Client: An isoleucine on a helix of bacterial nicotinamide-nucleotide amidohydrolase PncC faces my minibinder, beside a strand that is open to backbone pairing.

The target is: MRIEERLVRTLTARSLSLCTAESCTGGLIAGRITSVPGASACFEGGIVTYSNRAKTILLGVPAELIEHHGAVSEEVARAMAEGARERLGTDIAVAVTGIAGPAGGSPEKPVGTVFISLAAPGMTSARGFRFEGTRSEIRRRSGDEALNFVLDHLDGKVSE

My starting design, of 84 residues, is: DDQAREIAFFDAFFARYRELIARSRRARAEAKRRGDPHPGFAFLMTARLKDEDGVIGVVVFVSPEDADVPGVEFVRIEAEFTFR

Folding the sequences together gives this model.
Amino acid sequence: MRIEERLVRTLTARSLSLCTAESCTGGLIAGRITSVPGASACFEGGIVTYSNRAKTILLGVPAELIEHHGAVSEEVARAMAEGARERLGTDIAVAVTGIAGPAGGSPEKPVGTVFISLAAPGMTSARGFRFEGTRSEIRRRSGDEALNFVLDHLDGKVSE
Amino acid sequence: DDQAREIAFFDAFFARYRELIARSRRARAEAKRRGDPHPGFAFLMTARLKDEDGVIGVVVFVSPEDADVPGVEFVRIEAEFTFR
């Protein structure tokens, strides 16, 4: 069973809602969720941001936070998830920001640096990754980890 | 330079979403109470945020009920905000 099929089944069975906030994945996570028949029972929408300005306008990420930590950071990922959850009024939000390449990396944040955050009532949690591979592989793995993060939360495996 | 226009646009857009999702949630709760699998109401909202270089962000909101269910009342809203 695909990750997204398990996710939709579990969220629907528990009457929980989900939304997404994406950057480097470009809408691929929402696309995977919506590929599952009946996904509308739990998935309420998503926000894709292609620039720092869009993160501030659409997700409420403080411009100062982006300036201080960079768009690819735990702090911005957390703000993206919290912003999406507030905007769409869902039980859970998952957010992804990262450097899918082939350009855009630095010694401190090489290509493949990705932060994924999950927001739920009373908690926000984040995970950092350094994926190897092509742009497509990094984006796909980011999607896998975002969906698994939500499943881990539903299974009681996420602290913080 | 038109920050007031941006704020007003998205305030109205998100306020409309909150109205539609509240309606959707009420319809779903009522349908569940009746033992009906279909709430009979669905919506889709999309906004594109653009600057001089093109689309810089997209917002999509959907309801739990699919528009393809026969007899469903469907509300569709498409909006676009462009910086000047």

Consultant: The structures and binding effects here are all computed, with no experimental measurement behind them. That isoleucine is the target's Ile57. The binder's first helix lies across the site, while its second strand pairs with the target's backbone from Gly46 to Tyr50. Each candidate is one change to the binder, compared with the current lead, which at first is your starting design.

Client: What does p.Phe10Leu do, in the first helix?

Consultant: It is predicted to be tolerated, with no real gain. Binder Phe10 rests against target Ile57 and Leu58, whereas leucine only grazes them and Arg87. Binder Leu49 also loses its packing with target Ala54 and Ile57. The contacts don't explain why these losses cost so little. Phe10 stays.

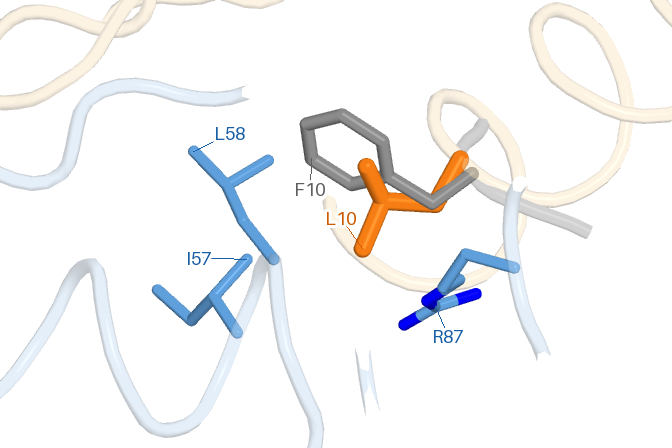
The change p.Phe10Leu, with the old side chain gray, the new one orange, and target Ile57, Leu58 and Arg87 blue. Dashes in these pictures mark polar contacts in a single prediction; only those that persist from model to model count as bonds in the text.

Client: And the same swap in the loop near the C-terminus, p.Phe83Leu?

Consultant: That candidate is predicted to bind far better and becomes the current lead. Both side chains lie against target Arg53 and Ile57, so no new partner accounts for the gain. Perhaps a smaller, branched side chain fits that surface more easily than a flat ring.

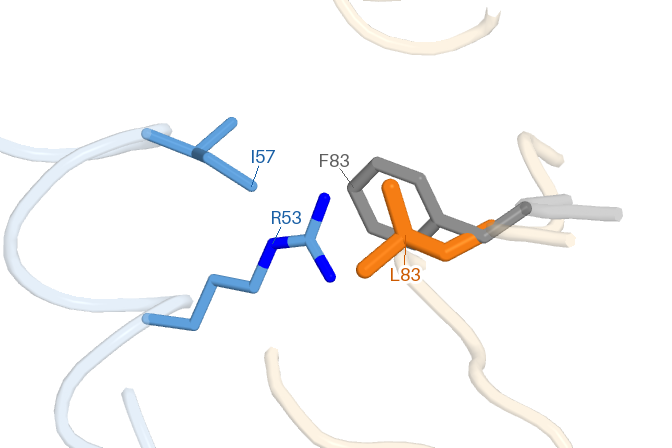
The change p.Phe83Leu beside target Arg53 and Ile57.

Client: How about p.Leu49Ala, in the first strand?

Consultant: It is predicted to be severely damaging. Binder Leu49 reaches Ala54, Ile57 and Leu58 on the target helix, while alanine just brushes Ile57, probably leaving a hydrophobic gap. Binder Tyr17, Arg25 and Arg28 lose polar contacts too. New contacts elsewhere, including a salt bridge from binder Asp11 to target Arg87, don't make up for it, so leucine remains.

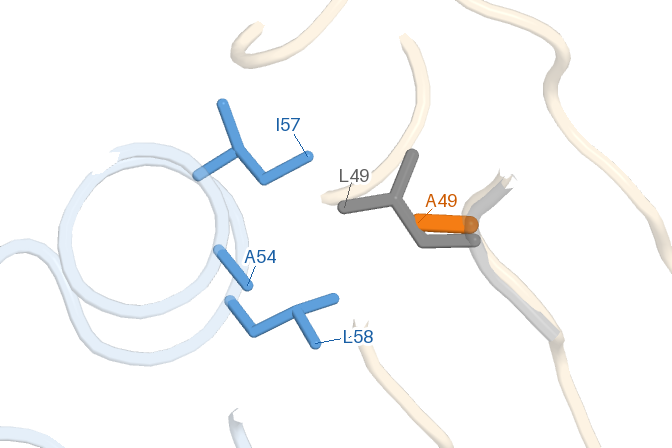
The change p.Leu49Ala with target Ala54, Ile57 and Leu58.

Client: What happens with p.Arg25Ala, further along the first helix?

Consultant: This candidate is predicted to bind far worse and is set aside. Binder Arg25 forms a salt bridge with target Glu44 and a hydrogen bond to the backbone of target Gly89. Alanine makes no lasting contact, and the bridge from binder Arg28 to the same glutamate disappears as well. These target loops appear to suit a long, positive side chain.

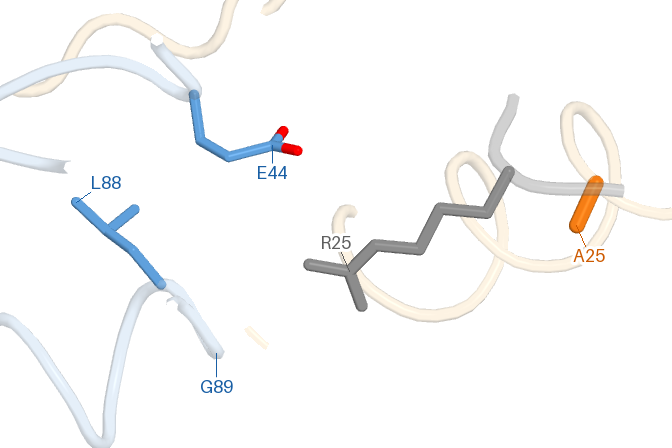
The change p.Arg25Ala near target Glu44, Leu88 and Gly89.

Client: And p.Arg25Asn at the same position?

Consultant: Asparagine is also predicted to be damaging, though less severely. It keeps neither of arginine's contacts, and binder Arg28 again loses target Glu44. Polarity alone seems insufficient, presumably because asparagine, like alanine, lacks both reach and charge. The current lead keeps Arg25.

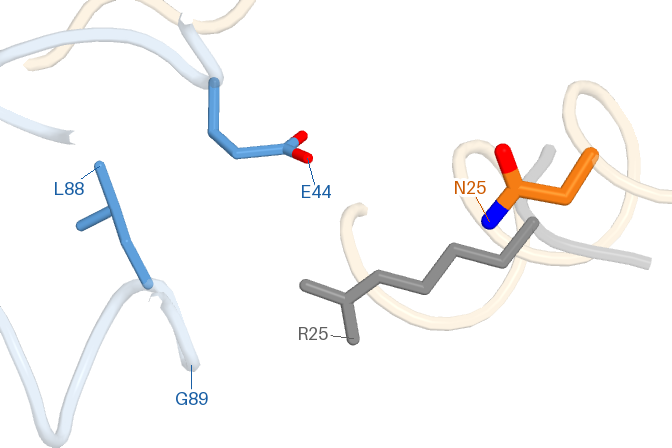
The change p.Arg25Asn near target Glu44, Leu88 and Gly89.

Client: What about p.Val62Gly, in the loop after the second strand?

Consultant: The change is predicted to be advantageous, and it joins Leu83 in the current lead. Glycine keeps valine's backbone hydrogen bond with target Glu44, which needs no side chain. Nearby, binder Phe61 gains packing with target Ile47, and binder Glu65 hydrogen-bonds to target Ser40 as binder Pro64 lets go of it. Glycine's flexibility may let the end of the strand settle more comfortably.

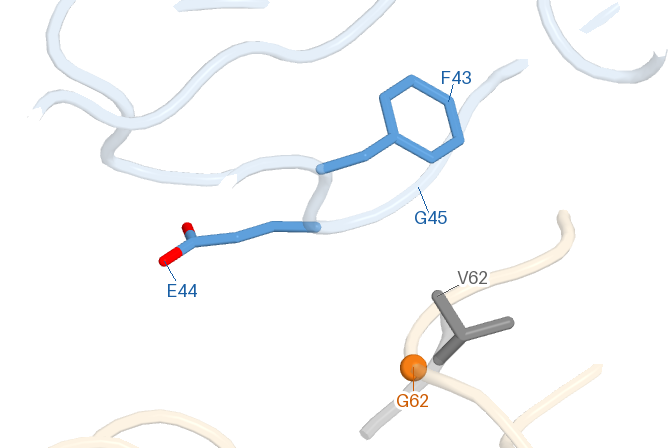
The change p.Val62Gly alongside target Phe43, Glu44 and Gly45.

Client: How does p.Glu6Ala fare, early in the first helix?

Consultant: The candidate is predicted to bind about as well as the current lead, and isn't carried forward. Alanine touches target Ile57 as glutamate does, and binder Gln3 and Ile7 now meet that residue too. The acidic group apparently adds little beside this nonpolar side chain.

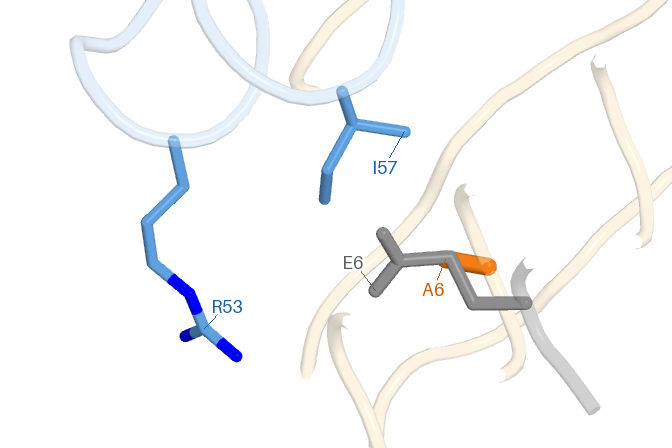
The change p.Glu6Ala with target Arg53 and Ile57.

Client: What comes of p.Ile56Val, in the second strand?

Consultant: With valine, the design is predicted to bind worse. The backbone hydrogen bond with target Tyr50 and the packing against target Ser51 both survive, but contact with target Ala54 is lost. Isoleucine's extra carbon probably supplies the reach to that small hydrophobic side chain, and Ile56 is retained.

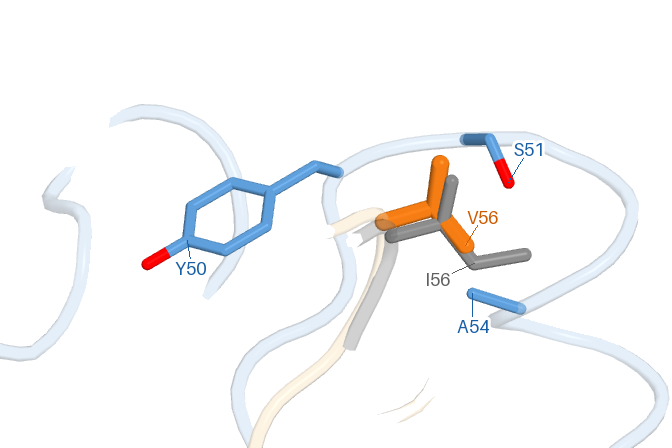
The change p.Ile56Val beside target Tyr50, Ser51 and Ala54.

Client: And p.Tyr17Phe, midway along the first helix?

Consultant: It is predicted to be tolerated, leaving the current lead as it is. Without the hydroxyl, the hydrogen bond to the backbone of target Leu88 goes, but the ring still leans on that leucine. Binder Arg25 picks up a hydrogen bond to the same residue's backbone, so the hydroxyl may be either dispensable or compensated for.

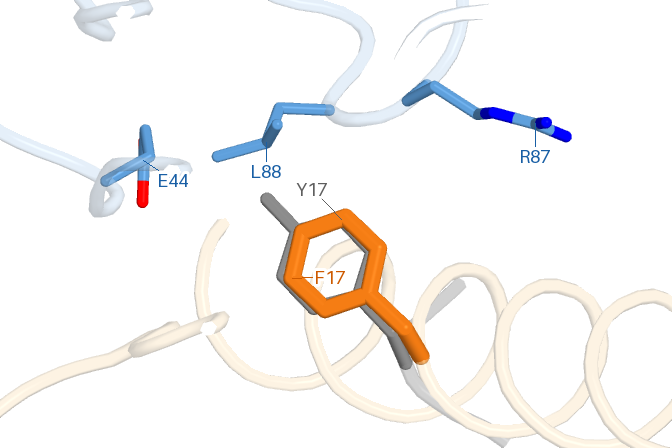
The change p.Tyr17Phe with target Glu44, Arg87 and Leu88.

Client: One turn earlier, what does p.Phe14Ser do?

Consultant: That one is predicted to be highly damaging, and Phe14 stays. Its ring lies against target Arg87, whose long side chain offers a good surface for an aromatic group, while serine holds no stable contact. Binder Phe10 also loses target Leu58, and binder Tyr17 loses both its packing and its hydrogen bond with target Leu88. The ring likely helps seat this whole stretch of helix.

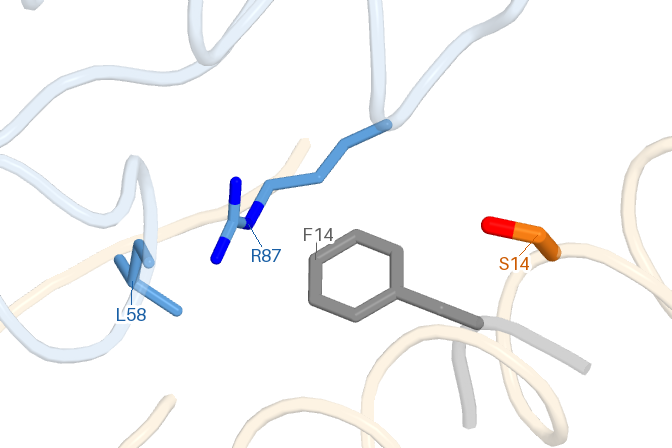
The change p.Phe14Ser near target Leu58 and Arg87.

Client: Back in the first strand, how does p.Leu49Thr compare?

Consultant: It is predicted to bind far worse than the current lead and is dropped. Where leucine covers target Ala54, Ile57 and Leu58, threonine merely skims Leu58. Threonine generally suits strands, but it is partly polar and, like alanine, seems too short for this patch.

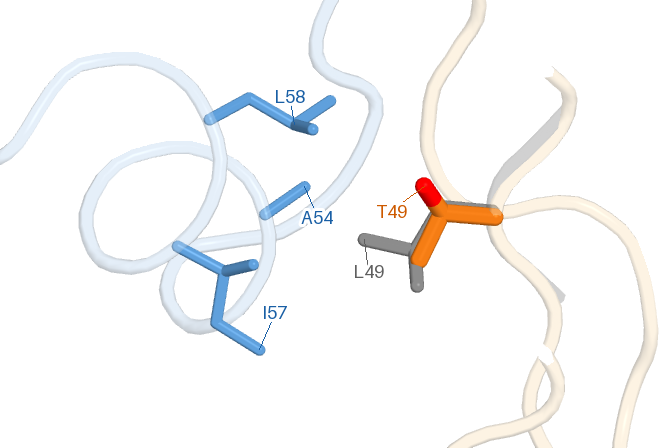
The change p.Leu49Thr with target Ala54, Ile57 and Leu58.

Client: What about p.Phe61Val, at the end of the second strand?

Consultant: This candidate is predicted to bind better and takes over as the current lead, with Gly62 and Leu83 still in place. Phenylalanine contacts target Ile47 and Leu88, and valine keeps only Leu88, so the contacts don't explain the gain. Valine's preference for strand geometry, or its smaller bulk, might help the neighbouring backbone pairing.

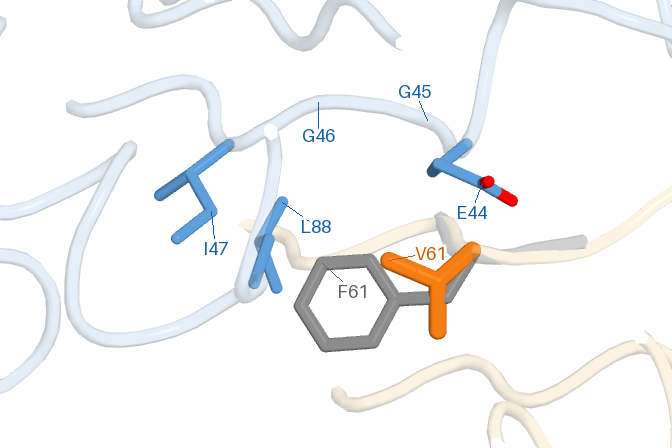
The change p.Phe61Val alongside target Glu44, Gly45, Gly46, Ile47 and Leu88.

Client: How does p.Glu6Ala behave on this background?

Consultant: Again it is predicted to be tolerated without benefit. Either side chain meets target Ile57, and with alanine, binder Gln3 and Ile7 join in, while binder Tyr17 gains a hydrogen bond to target Glu44. Added contacts need not mean better predicted binding. Glu6 remains.

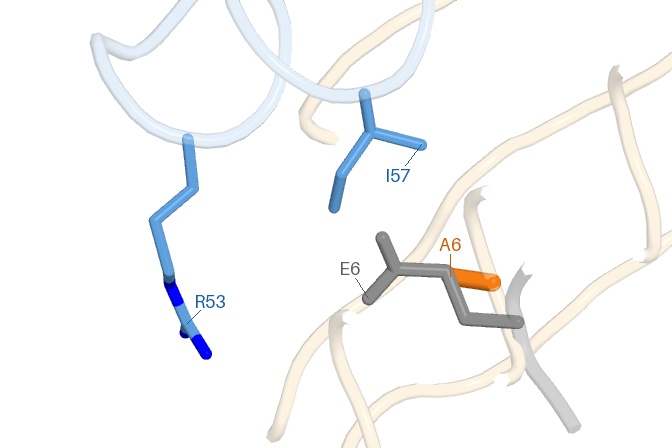
The change p.Glu6Ala beside target Arg53 and Ile57.

Client: And p.Phe10Tyr, a turn along that helix?

Consultant: Tyrosine is predicted to be damaging, so it isn't kept. The ring still sits on target Ile57 and Leu58, and binder Val61 even gains contact with target Gly45, so no lost contact explains the result. Since leucine is tolerated here on the starting design, a plausible cause is the cost of placing a hydroxyl in nonpolar surroundings.

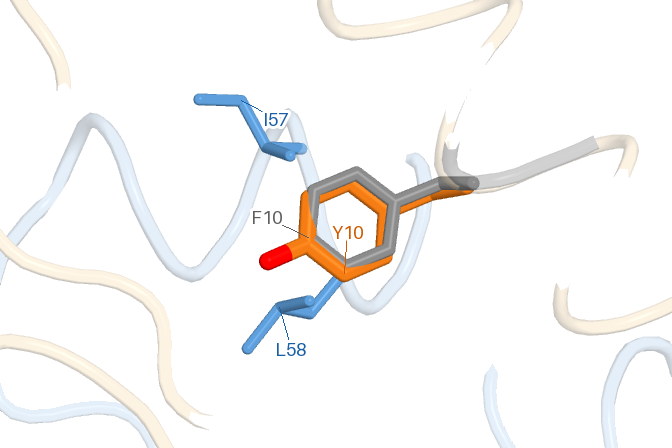
The change p.Phe10Tyr against target Ile57 and Leu58.

Client: What does p.Asp66Glu do, in the loop beyond the second strand?

Consultant: It is predicted to be neutral, and the current lead stands. Both acids make only glancing contact with target Ser40. At this fringe of the interface, a little more length with the same charge seems not to matter.

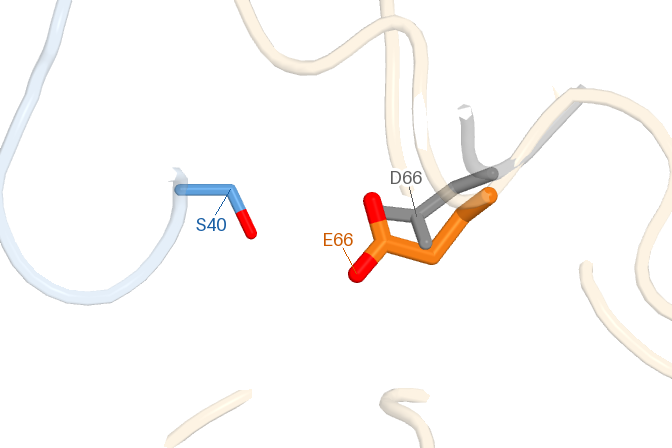
The change p.Asp66Glu near target Ser40.

Client: How about p.Phe14Lys, in the first helix?

Consultant: The lysine candidate is predicted to bind far worse and is set aside. In the current lead, binder Phe14 rests on target Arg87 and Leu88. Lysine still lies along Arg87, but it gives up Leu88 and brings two positive charges close together. Binder Tyr17 also loses its hydrogen bond to the target's backbone. Repulsion probably adds to the loss of the ring.

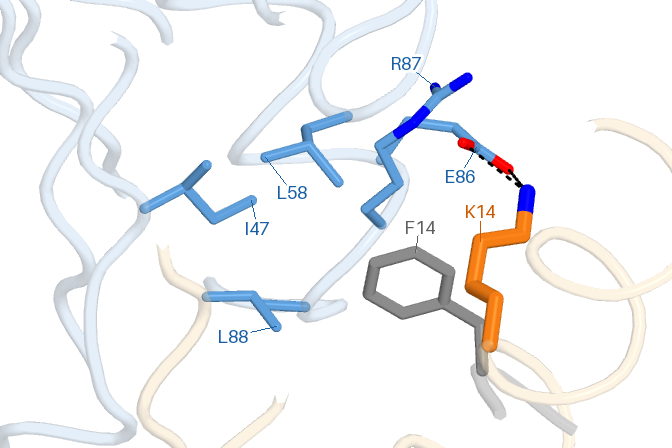
The change p.Phe14Lys among target Ile47, Leu58, Glu86, Arg87 and Leu88.

Client: And the opposite charge, p.Phe14Glu?

Consultant: It too is predicted to bind worse, though by less than serine or lysine. Glutamate trades the ring's packing for a salt bridge with target Arg87, and binder Phe10 and Tyr17 gain contacts with that arginine. However, Tyr17 loses its hydrogen bond to target Leu88, and binder Ile21 parts from target Glu44. A matching charge appears to repay only some of what the ring provides, so Phe14 stays.

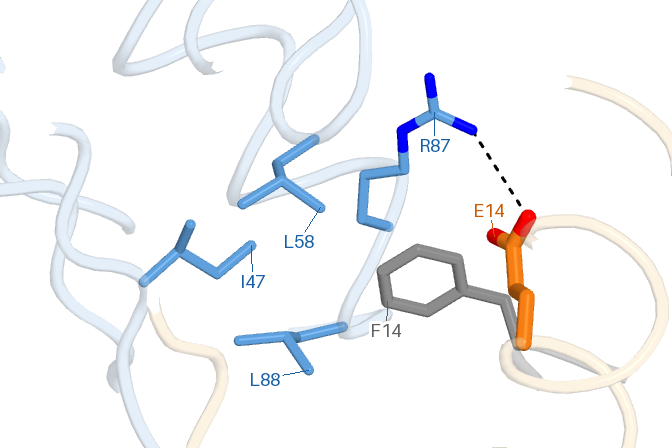
The change p.Phe14Glu among target Ile47, Leu58, Arg87 and Leu88.

Client: What happens with p.Leu49Asp, in the first strand?

Consultant: The change is predicted to be severely damaging and is not adopted. This candidate has no reliable modelled placement on the target, so its contacts are unknown. A short, charged side chain is presumably a poor substitute for leucine against target Ala54, Ile57 and Leu58, in keeping with alanine and threonine.

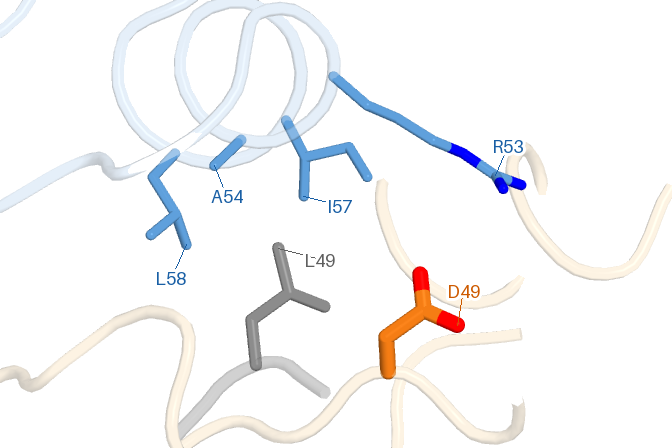
The change p.Leu49Asp, laid onto the current lead's pose, with target Arg53, Ala54, Ile57 and Leu58.

Client: Which design ranks highest overall?

Consultant: The one combining p.Phe83Leu, p.Val62Gly and p.Phe61Val. It is predicted to bind far better than the start, and its interface is modelled with confidence.

Its sequence is: DDQAREIAFFDAFFARYRELIARSRRARAEAKRRGDPHPGFAFLMTARLKDEDGVIGVVVVGSPEDADVPGVEFVRIEAEFTLR

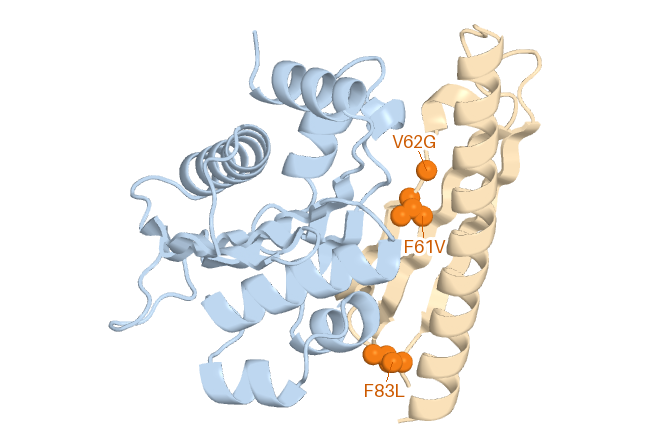
The whole final complex, with the target pale blue, the binder pale orange, and the side chains that differ from the start as orange spheres.

Client: So what does this target want from a binder?

Consultant: The predictions favor a paired strand with well-fitted hydrophobic side chains around it. Binder Ile56, Val58, Val60 and Gly62 make backbone hydrogen bonds with target Tyr50, Val48, Gly46 and Glu44, respectively. Along that stretch, isoleucine does better than valine at 56, valine better than phenylalanine at 61, and glycine better than valine at 62.

Against the target helix bearing Ile57, they favor leucine at binder positions 49 and 83, and a nonpolar residue, phenylalanine or leucine, at 10. Toward target Arg87 and Leu88, they favor phenylalanine at binder position 14 and accept either tyrosine or phenylalanine at 17. Target Glu44 is best met by the long, positive binder Arg25, with Arg28 alongside. Binder positions 6 and 66 accept the changes tried.

The predictions argue against a short or polar side chain at binder position 49, a short, uncharged one at 25, a hydroxyl on the ring at 10, and trading the ring at 14 for something small or charged, even when that makes a salt bridge.